# An antibody interface with a DUF5753 domain-containing protein

The target was a DUF5753 domain-containing protein from Actinomadura, and the sequence used may represent only one of its domains.

Target sequence: MSAATKTATAKTCPAWCAGDHADSADYRHHQGRGITPTFGLYASISWSEPLTATARAMDAGPKVFFKVGDGSLSLTAQQATDLAEVMEELERDDAAGLLRDMVARIERAS

The site combined a loop, running from Arg33 to Phe39, with a largely helical stretch from Glu88 to Arg108. The binder was an antibody Fv, whose residues carry the prefix HC (heavy chain) or LC (light chain) and are numbered sequentially along each chain. Residues without a prefix belong to the target.

Starting design: VH: QVQLQESGPGLVAPSQSLSITCTVSGFSRTKQIFNWVRQPPGKGLEWLGMISNTGNISYNSALKSRLSISKDNSKSQVFLKMNSLHTDDTARYYCARRTHRGMTYWGQGTTVTVSS VL: DIVLTQSPASLSASVGETVTITCRASGNIEDNLAWYQQKQGKSPQLLVYYVEFLADGVPSRFSGSGSGTQYSLKINSLQPDDFGSYYCQHGDDRSTFGGGTKLEIK

Co-folded model of the target and the binder:
């Protein structure tokens, strides 16, 4: 992939993408703005957009990076939804809401 | 529908204390985060303190010696007490519930006038 | 403690114009920055959270941006309902507000 394609790719970014990419021959790496609500929570969205047919065969779609204290998880949208349900049962509505916001952003961009 | 309503004394003399109650309705979970914010007439918002979903309390550094925040989960109430009132404490006092997005739910506020 | 400095303190604009309000932090606030709108005689309302995300019901003519210590709120196609005061806010377990920006519609 040449540097000349950077300006042409702005219209292909998911709406959540911050616009800075780390590209390789096979992937364009999208990163959304991280969100840090109170009490040691963090989430962001990333996606390694496949640029080749081989990479497209491996594409699992956007992921939610979710951090609680020192722990972190890389979650599919479905896994993030499942975890949000668990967090609601634990009355951690802050964590659940954060996860659901990330899933909603993924779904709006797809 | 979540609603917060502040109830306070209206008029208070200097050197006395004020007590304000925030009554929460339309939401029954116990692990919620509440903030107190005041606004003097014609001026901006000033954060006073908060009580976390785990019961931890933080106060505005400049006011902490005069402030006390507490809650009663069984009555869905959050309390603000401020001692040693000055006329500068005249303001509209708000409670607000913080979600992961921010202070998403606000009461209408109650005006407290500190005057002799 | 973080200090938030808003500018301008006040501004006037006509319906249909685009305005920008800025908020500068005394240190890096790691995008923990929200915007609140307060119409005359009303309670504040959350407008934008985490720099750029619109609260429920907020029209898309509002947008937030920034990073580090410099943040902005932009209002495109200003409407009569948009006049009032705007406050930036930082923090979770210890919060602070900017000094406010009063927006007057001509």

All structures and binding effects described here came from computation rather than experiment. In the starting model, HC His100 lay between the loop and the helix, while HC Arg29 and HC Arg101 formed salt bridges with Asp93 and Asp101. LC Asp31 and LC Glu52 paired with Arg33. Each design was compared with its parent, the best design up to that point.

## CDR-H3 and the light-chain face

The first design combined HC His100Asn, LC Tyr50Met and LC Asp92Gly, and was expected to be a much weaker binder. In the parent, HC His100 had hydrogen-bonded to Asp101 and the Gly97 backbone, LC Tyr50 had rested along Ile35, Thr36 and Pro37, and LC Asp92 had only grazed the loop. No reliable complex emerged for the variant, so the loss could not be traced to any one mutation.

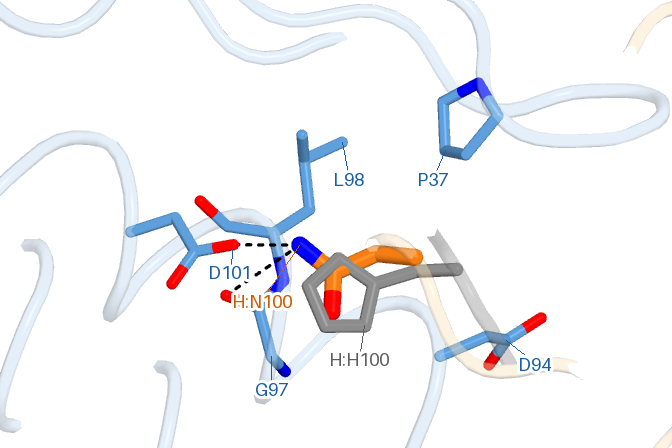
HC His100Asn is shown with target Pro37, Asp94, Gly97, Leu98 and Asp101, with the old side chain in gray, the new one in orange and target residues in blue. Throughout, dashed lines are the polar contacts of just the one model drawn; some don't hold up in repeat predictions, and the text doesn't count them.

Pairing LC Asn32Gln with LC Phe53Val was expected to make little difference. The longer amide of LC Gln32 reached the Thr36 backbone, whereas the small LC Val53 gave up the ring's packing against Arg33, Ile35 and Arg105. Nearby, LC Tyr49 lost its hydrogen bonds to Asp101 and Arg105, while LC Tyr50 and LC Glu52, respectively, picked up those partners. Gains and losses may have cancelled, and the parent was kept.

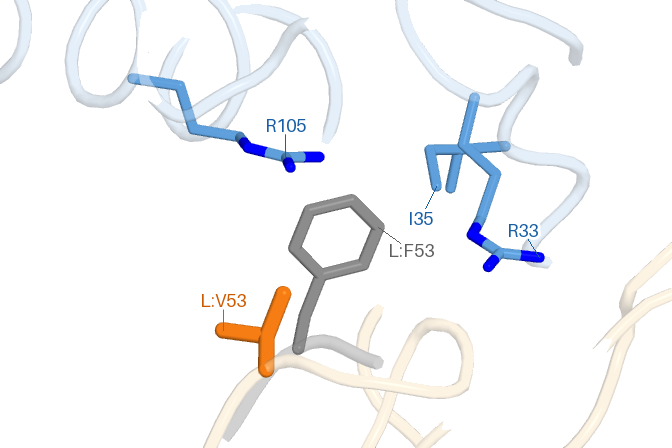
LC Phe53Val is shown beside target Arg33, Ile35 and Arg105.

HC Arg101Lys, LC Tyr49Leu and LC Asp93Leu were together computed to be highly unfavorable. HC Arg101 and LC Tyr49 had both engaged Asp101, while LC Asp93 had no stable partner. Lysine retained the charge but not arginine's broad hydrogen-bonding group, and leucine lacked tyrosine's hydroxyl. Weakened recognition of Asp101 was therefore plausible, although the variant could not be placed with confidence.

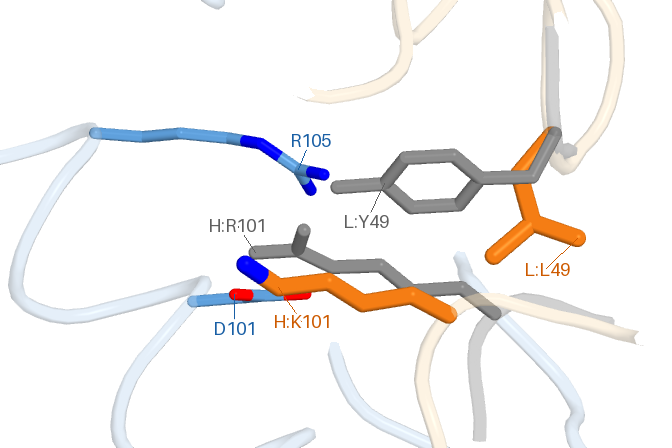
LC Tyr49Leu and HC Arg101Lys are laid onto the parent's pose near target Asp101 and Arg105.

A design carrying HC Arg98Gln, LC Tyr50Met and LC Gly91Val was expected to be a stronger binder, and became the parent. HC Gln98 hydrogen-bonded to the Pro37 backbone, where the arginine had made no lasting contact. LC Met50 packed against Ile35, Asp101 and Met102, its flexible, nonpolar side chain bridging loop and helix where the tyrosine had followed the loop alone. LC Val91 only brushed Thr36 and Pro37.

The pose also shifted. HC Lys31 reached the Leu90 backbone, HC Ile33 met Thr38 and HC Asn53 bonded to Asp94, while LC Tyr49 lost its hydrogen bonds. The benefit thus belonged to the combination and its new fit.

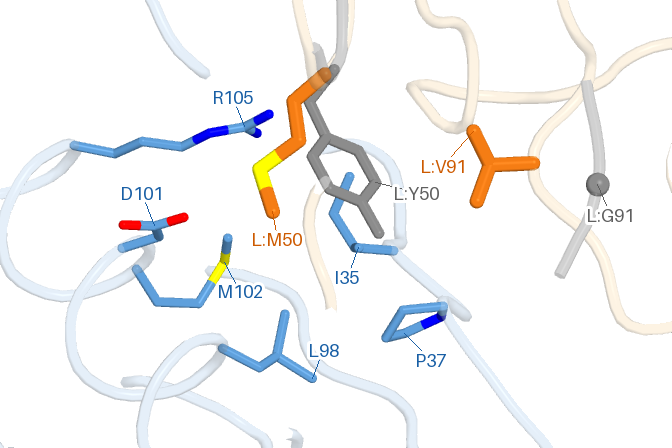
LC Tyr50Met and LC Gly91Val are shown near target Ile35, Pro37, Asp101 and Met102, with the old binder laid onto the new pose.

Introducing HC His100Gln with LC Met50Lys was expected to hurt severely. The histidine had packed against Pro37, Gly97, Leu98 and Asp101, and glutamine offered a different shape and reach. Lysine would have brought a charge to the partly nonpolar patch of Ile35 and Met102. Either could have disturbed the fit, but no dependable pose was available to distinguish them.

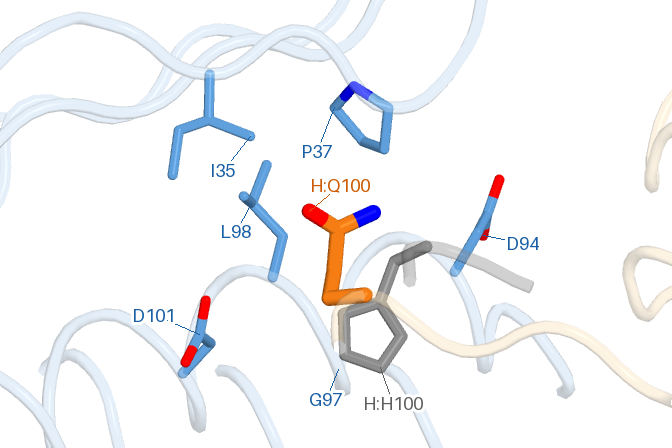
HC His100Gln is shown among target residues including Pro37, Gly97, Leu98 and Asp101.

## The target loop and its surroundings

HC Ser52Tyr alone gave what was expected to be a far weaker binder. The serine had packed against Phe39, and the tyrosine variant had no well-defined binding mode. The simplest inference was that this position left too little room for an aromatic ring.

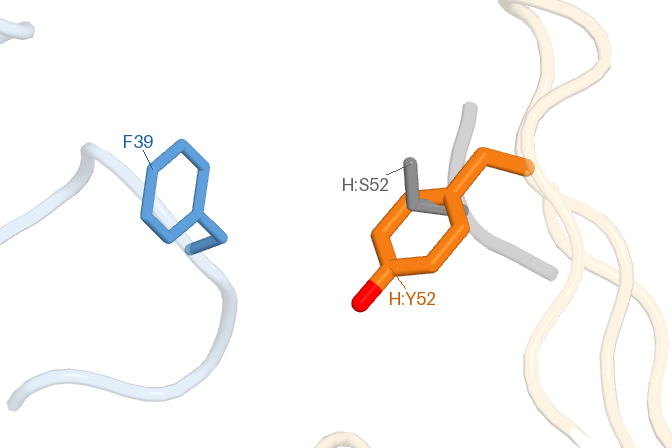
HC Ser52Tyr is shown next to target Phe39.

LC Glu30Asp together with the reversion LC Met50Tyr was computed to be unfavorable. The shorter LC Asp30 lost the glutamate's packing and backbone hydrogen bond at Gly34, and LC Tyr50 returned to Ile35, Thr36 and Pro37. The pose moved, restoring several original contacts with Arg33 but removing heavy-chain contacts with Thr38, Phe39 and Leu90. This suggested that LC position 50 influenced how the Fv sat, although its effect was not isolated.

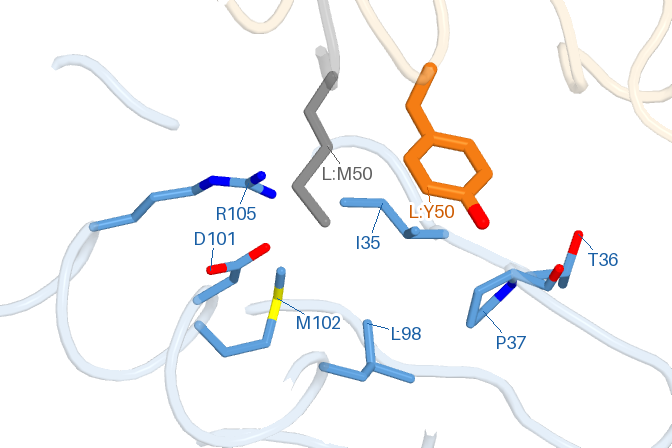
LC Met50Tyr is shown with target residues including Ile35, Thr36, Pro37, Asp101 and Met102.

The next design revisited HC His100Asn and LC Asp92Gly, which this time were expected to help; both were carried forward. HC Asn100 preserved the hydrogen bonds to Asp101 and the Gly97 backbone, and still packed on Pro37, Gly97 and Leu98. Asparagine can present polar atoms at much the same reach as histidine, with less bulk. LC Gly92 lightly touched Thr36 and Pro37, replacing an aspartate that had no partner.

These contacts did not clearly explain the gain. Context evidently mattered, since this sequence differed from the first design only by HC Arg98Gln and LC Gly91Val.

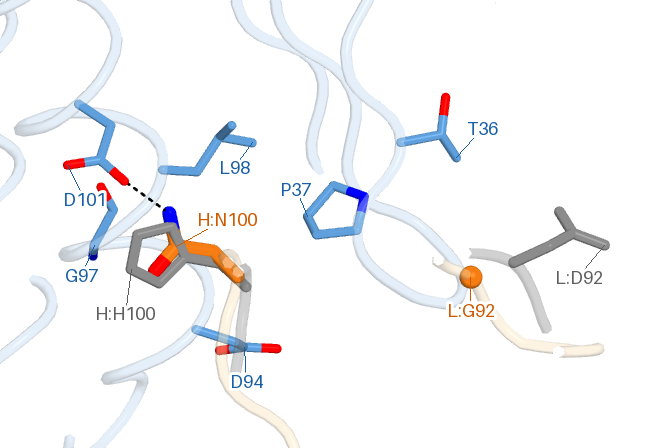
HC His100Asn and LC Asp92Gly are shown with target Thr36, Pro37, Asp94, Gly97, Leu98 and Asp101.

## Contacts along the helical stretch

HC Lys31Tyr was computed to be roughly neutral and was not adopted. The lysine had touched Glu91 and hydrogen-bonded to the Leu90 backbone. Tyrosine traded that bond for packing on Arg92 as well as Glu91, while HC Arg29 lost its packing on Asp93. A positive charge appeared dispensable here.

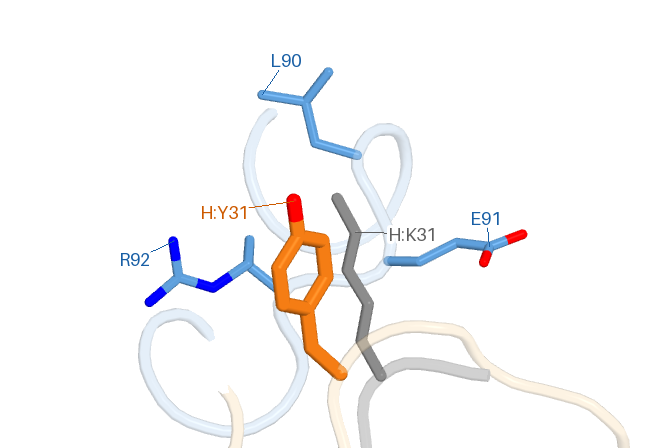
HC Lys31Tyr is shown beside target Leu90, Glu91 and Arg92.

With HC Gln98Ile and HC Asn100Trp, the Fv was expected to be a much weaker binder. Both amides had hydrogen-bonded to the target backbone, at Pro37 and Gly97 respectively. An isoleucine side chain could not make such a bond, and tryptophan may have been too large for the space between Pro37 and the helix. Without a credible pose, these explanations remained tentative.

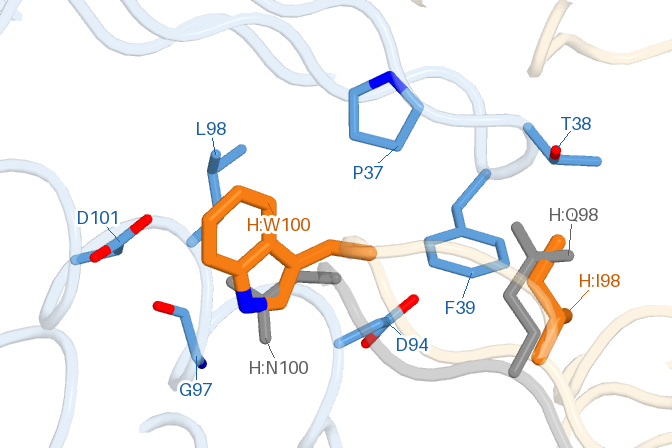
HC Gln98Ile and HC Asn100Trp are shown with target residues including Pro37, Gly97, Leu98 and Asp101.

The single mutation LC Glu52Asp was computed to be favorable and entered the parent. The glutamate had only skimmed Arg105 and Arg108, whereas the aspartate formed a salt bridge with Arg108 and bonded to it through its own backbone. LC Phe53 gained packing on Ala104, and the LC Met50 backbone bonded to Arg105, although the contacts of LC Met50 with Met102 and HC Lys31 with the Leu90 backbone lapsed. The shorter acid probably let CDR-L2 settle closer to the helix.

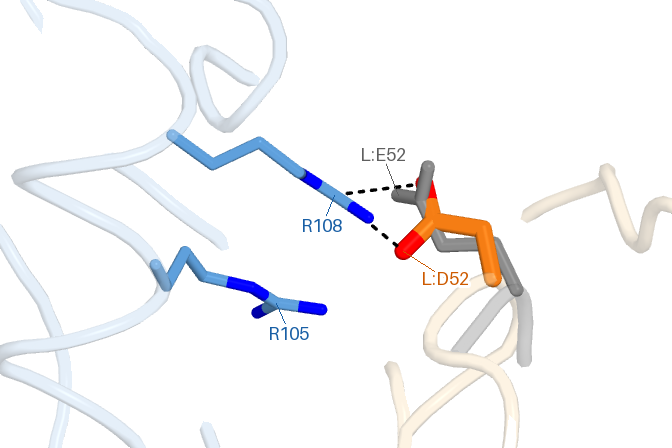
LC Glu52Asp is shown with target Arg105 and Arg108.

Combining HC Lys31Gln with LC Asp52His was expected to hurt badly, and left the pose unresolved. HC Lys31 had by then been only marginally in contact with Leu90 and Glu91, and its position had earlier tolerated tyrosine. The likelier cause was therefore the histidine, which lacked the negative charge that had paired with Arg108.

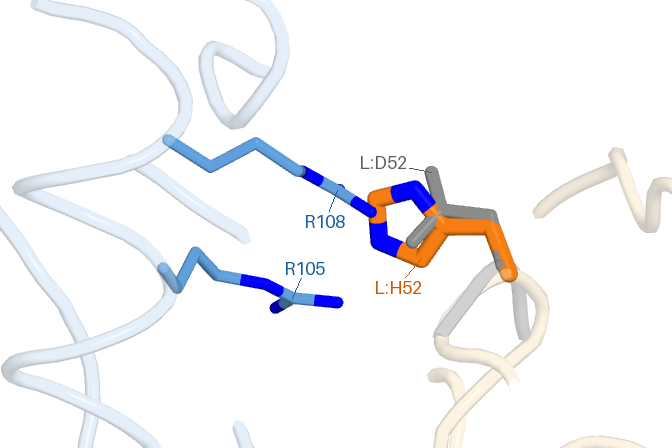
LC Asp52His is laid onto the parent's pose near target Arg105 and Arg108.

## The CDR3 loops and the flanking CDRs

HC Arg101Ser and LC Val91Arg together were computed to be strongly unfavorable. The serine abandoned the salt bridge with Asp101, while LC Arg91 packed on Pro37, which the valine had merely grazed. HC Asn100 lost its hold on Pro37, Leu98 and the Gly97 backbone. New contacts elsewhere, including one from LC Tyr49 to Asp101, apparently could not offset this loosening of CDR-H3.

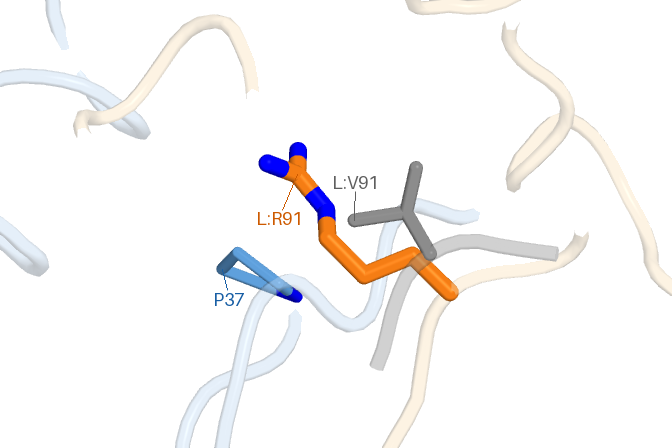
LC Val91Arg is shown against target Pro37.

A much weaker binder was expected from HC Asn53Ile with LC Asp31Thr. The isoleucine packed on Arg92 and Asp94 but could not retain the hydrogen bond to Asp94. LC Thr31 still touched Arg33 and bonded to the Gly34 backbone, yet lacked the aspartate's salt bridges with Arg33 and Arg105. LC Asp52 also lost its backbone bond to Arg108. Packing seemed a poor substitute for polar pairing at these charged patches.

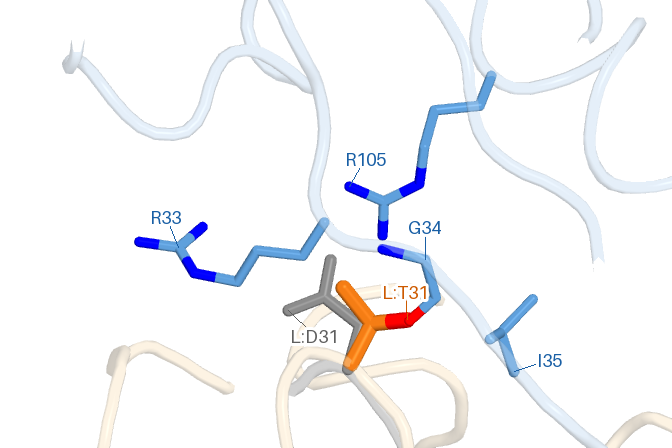
LC Asp31Thr is shown with target Arg33, Gly34, Ile35 and Arg105.

The combination of HC Ile33Leu, LC Glu30Arg and LC Tyr49Trp was expected to hurt greatly. HC Ile33 had packed on Thr38, LC Glu30 had bonded to the Gly34 backbone, and LC Tyr49 had scarcely reached Asp101. An arginine near Arg33 might have been repelled, and the other mutations might have disturbed packing, but no trustworthy complex was obtained to show this.

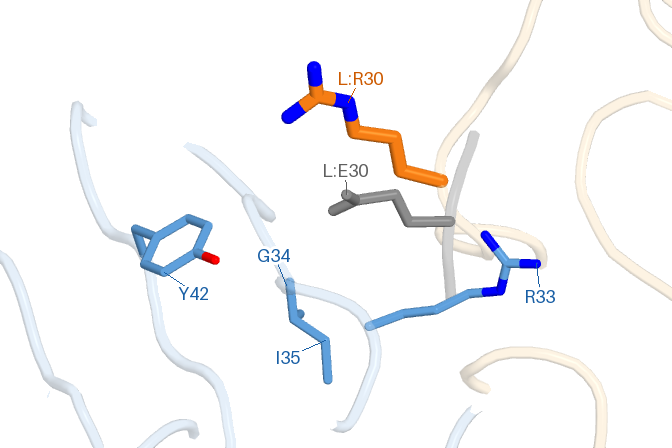
LC Glu30Arg is shown near target Arg33, Gly34, Ile35 and Tyr42.

## The resulting interface

The best design overall carried HC Arg98Gln and HC His100Asn, with LC Tyr50Met, LC Glu52Asp, LC Gly91Val and LC Asp92Gly. It was expected to be a far stronger binder than the starting Fv, and its interface was predicted with confidence.

Final design: VH: QVQLQESGPGLVAPSQSLSITCTVSGFSRTKQIFNWVRQPPGKGLEWLGMISNTGNISYNSALKSRLSISKDNSKSQVFLKMNSLHTDDTARYYCARQTNRGMTYWGQGTTVTVSS VL: DIVLTQSPASLSASVGETVTITCRASGNIEDNLAWYQQKQGKSPQLLVYMVDFLADGVPSRFSGSGSGTQYSLKINSLQPDDFGSYYCQHVGDRSTFGGGTKLEIK

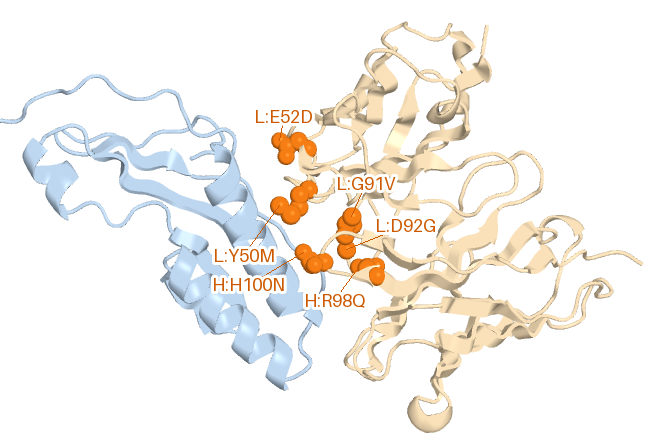
The whole final complex is shown with the target in pale blue, the binder in pale orange and the side chains that differ from the start as orange spheres.

The predictions favored a binder that held loop and helix together. At the center, they favored amides at HC positions 98 and 100 for the Pro37 and Gly97 backbones, with flexible, nonpolar LC Met50 against Ile35. LC Glu30, LC Asn32 and LC Asp93 hydrogen-bonded along the loop backbone, while HC Ile33 and LC Phe53 packed on Thr38 and the end of the helix. Around these, charges were complementary: HC Arg29 and HC Arg101 faced Asp93 and Asp101, LC Asp31 paired with Arg33 and Arg105, and the short acid LC Asp52 met Arg108. HC Asn53 supplied a polar partner for Asp94.

The clearest thing to avoid was a bulky ring at HC position 52, beside Phe39. With less certainty, because the mutations came in groups, the predictions also disfavored glutamine or tryptophan at HC position 100, lysine at LC position 50, and removal of the side chains that paired with the target's arginines, Asp94 or Asp101.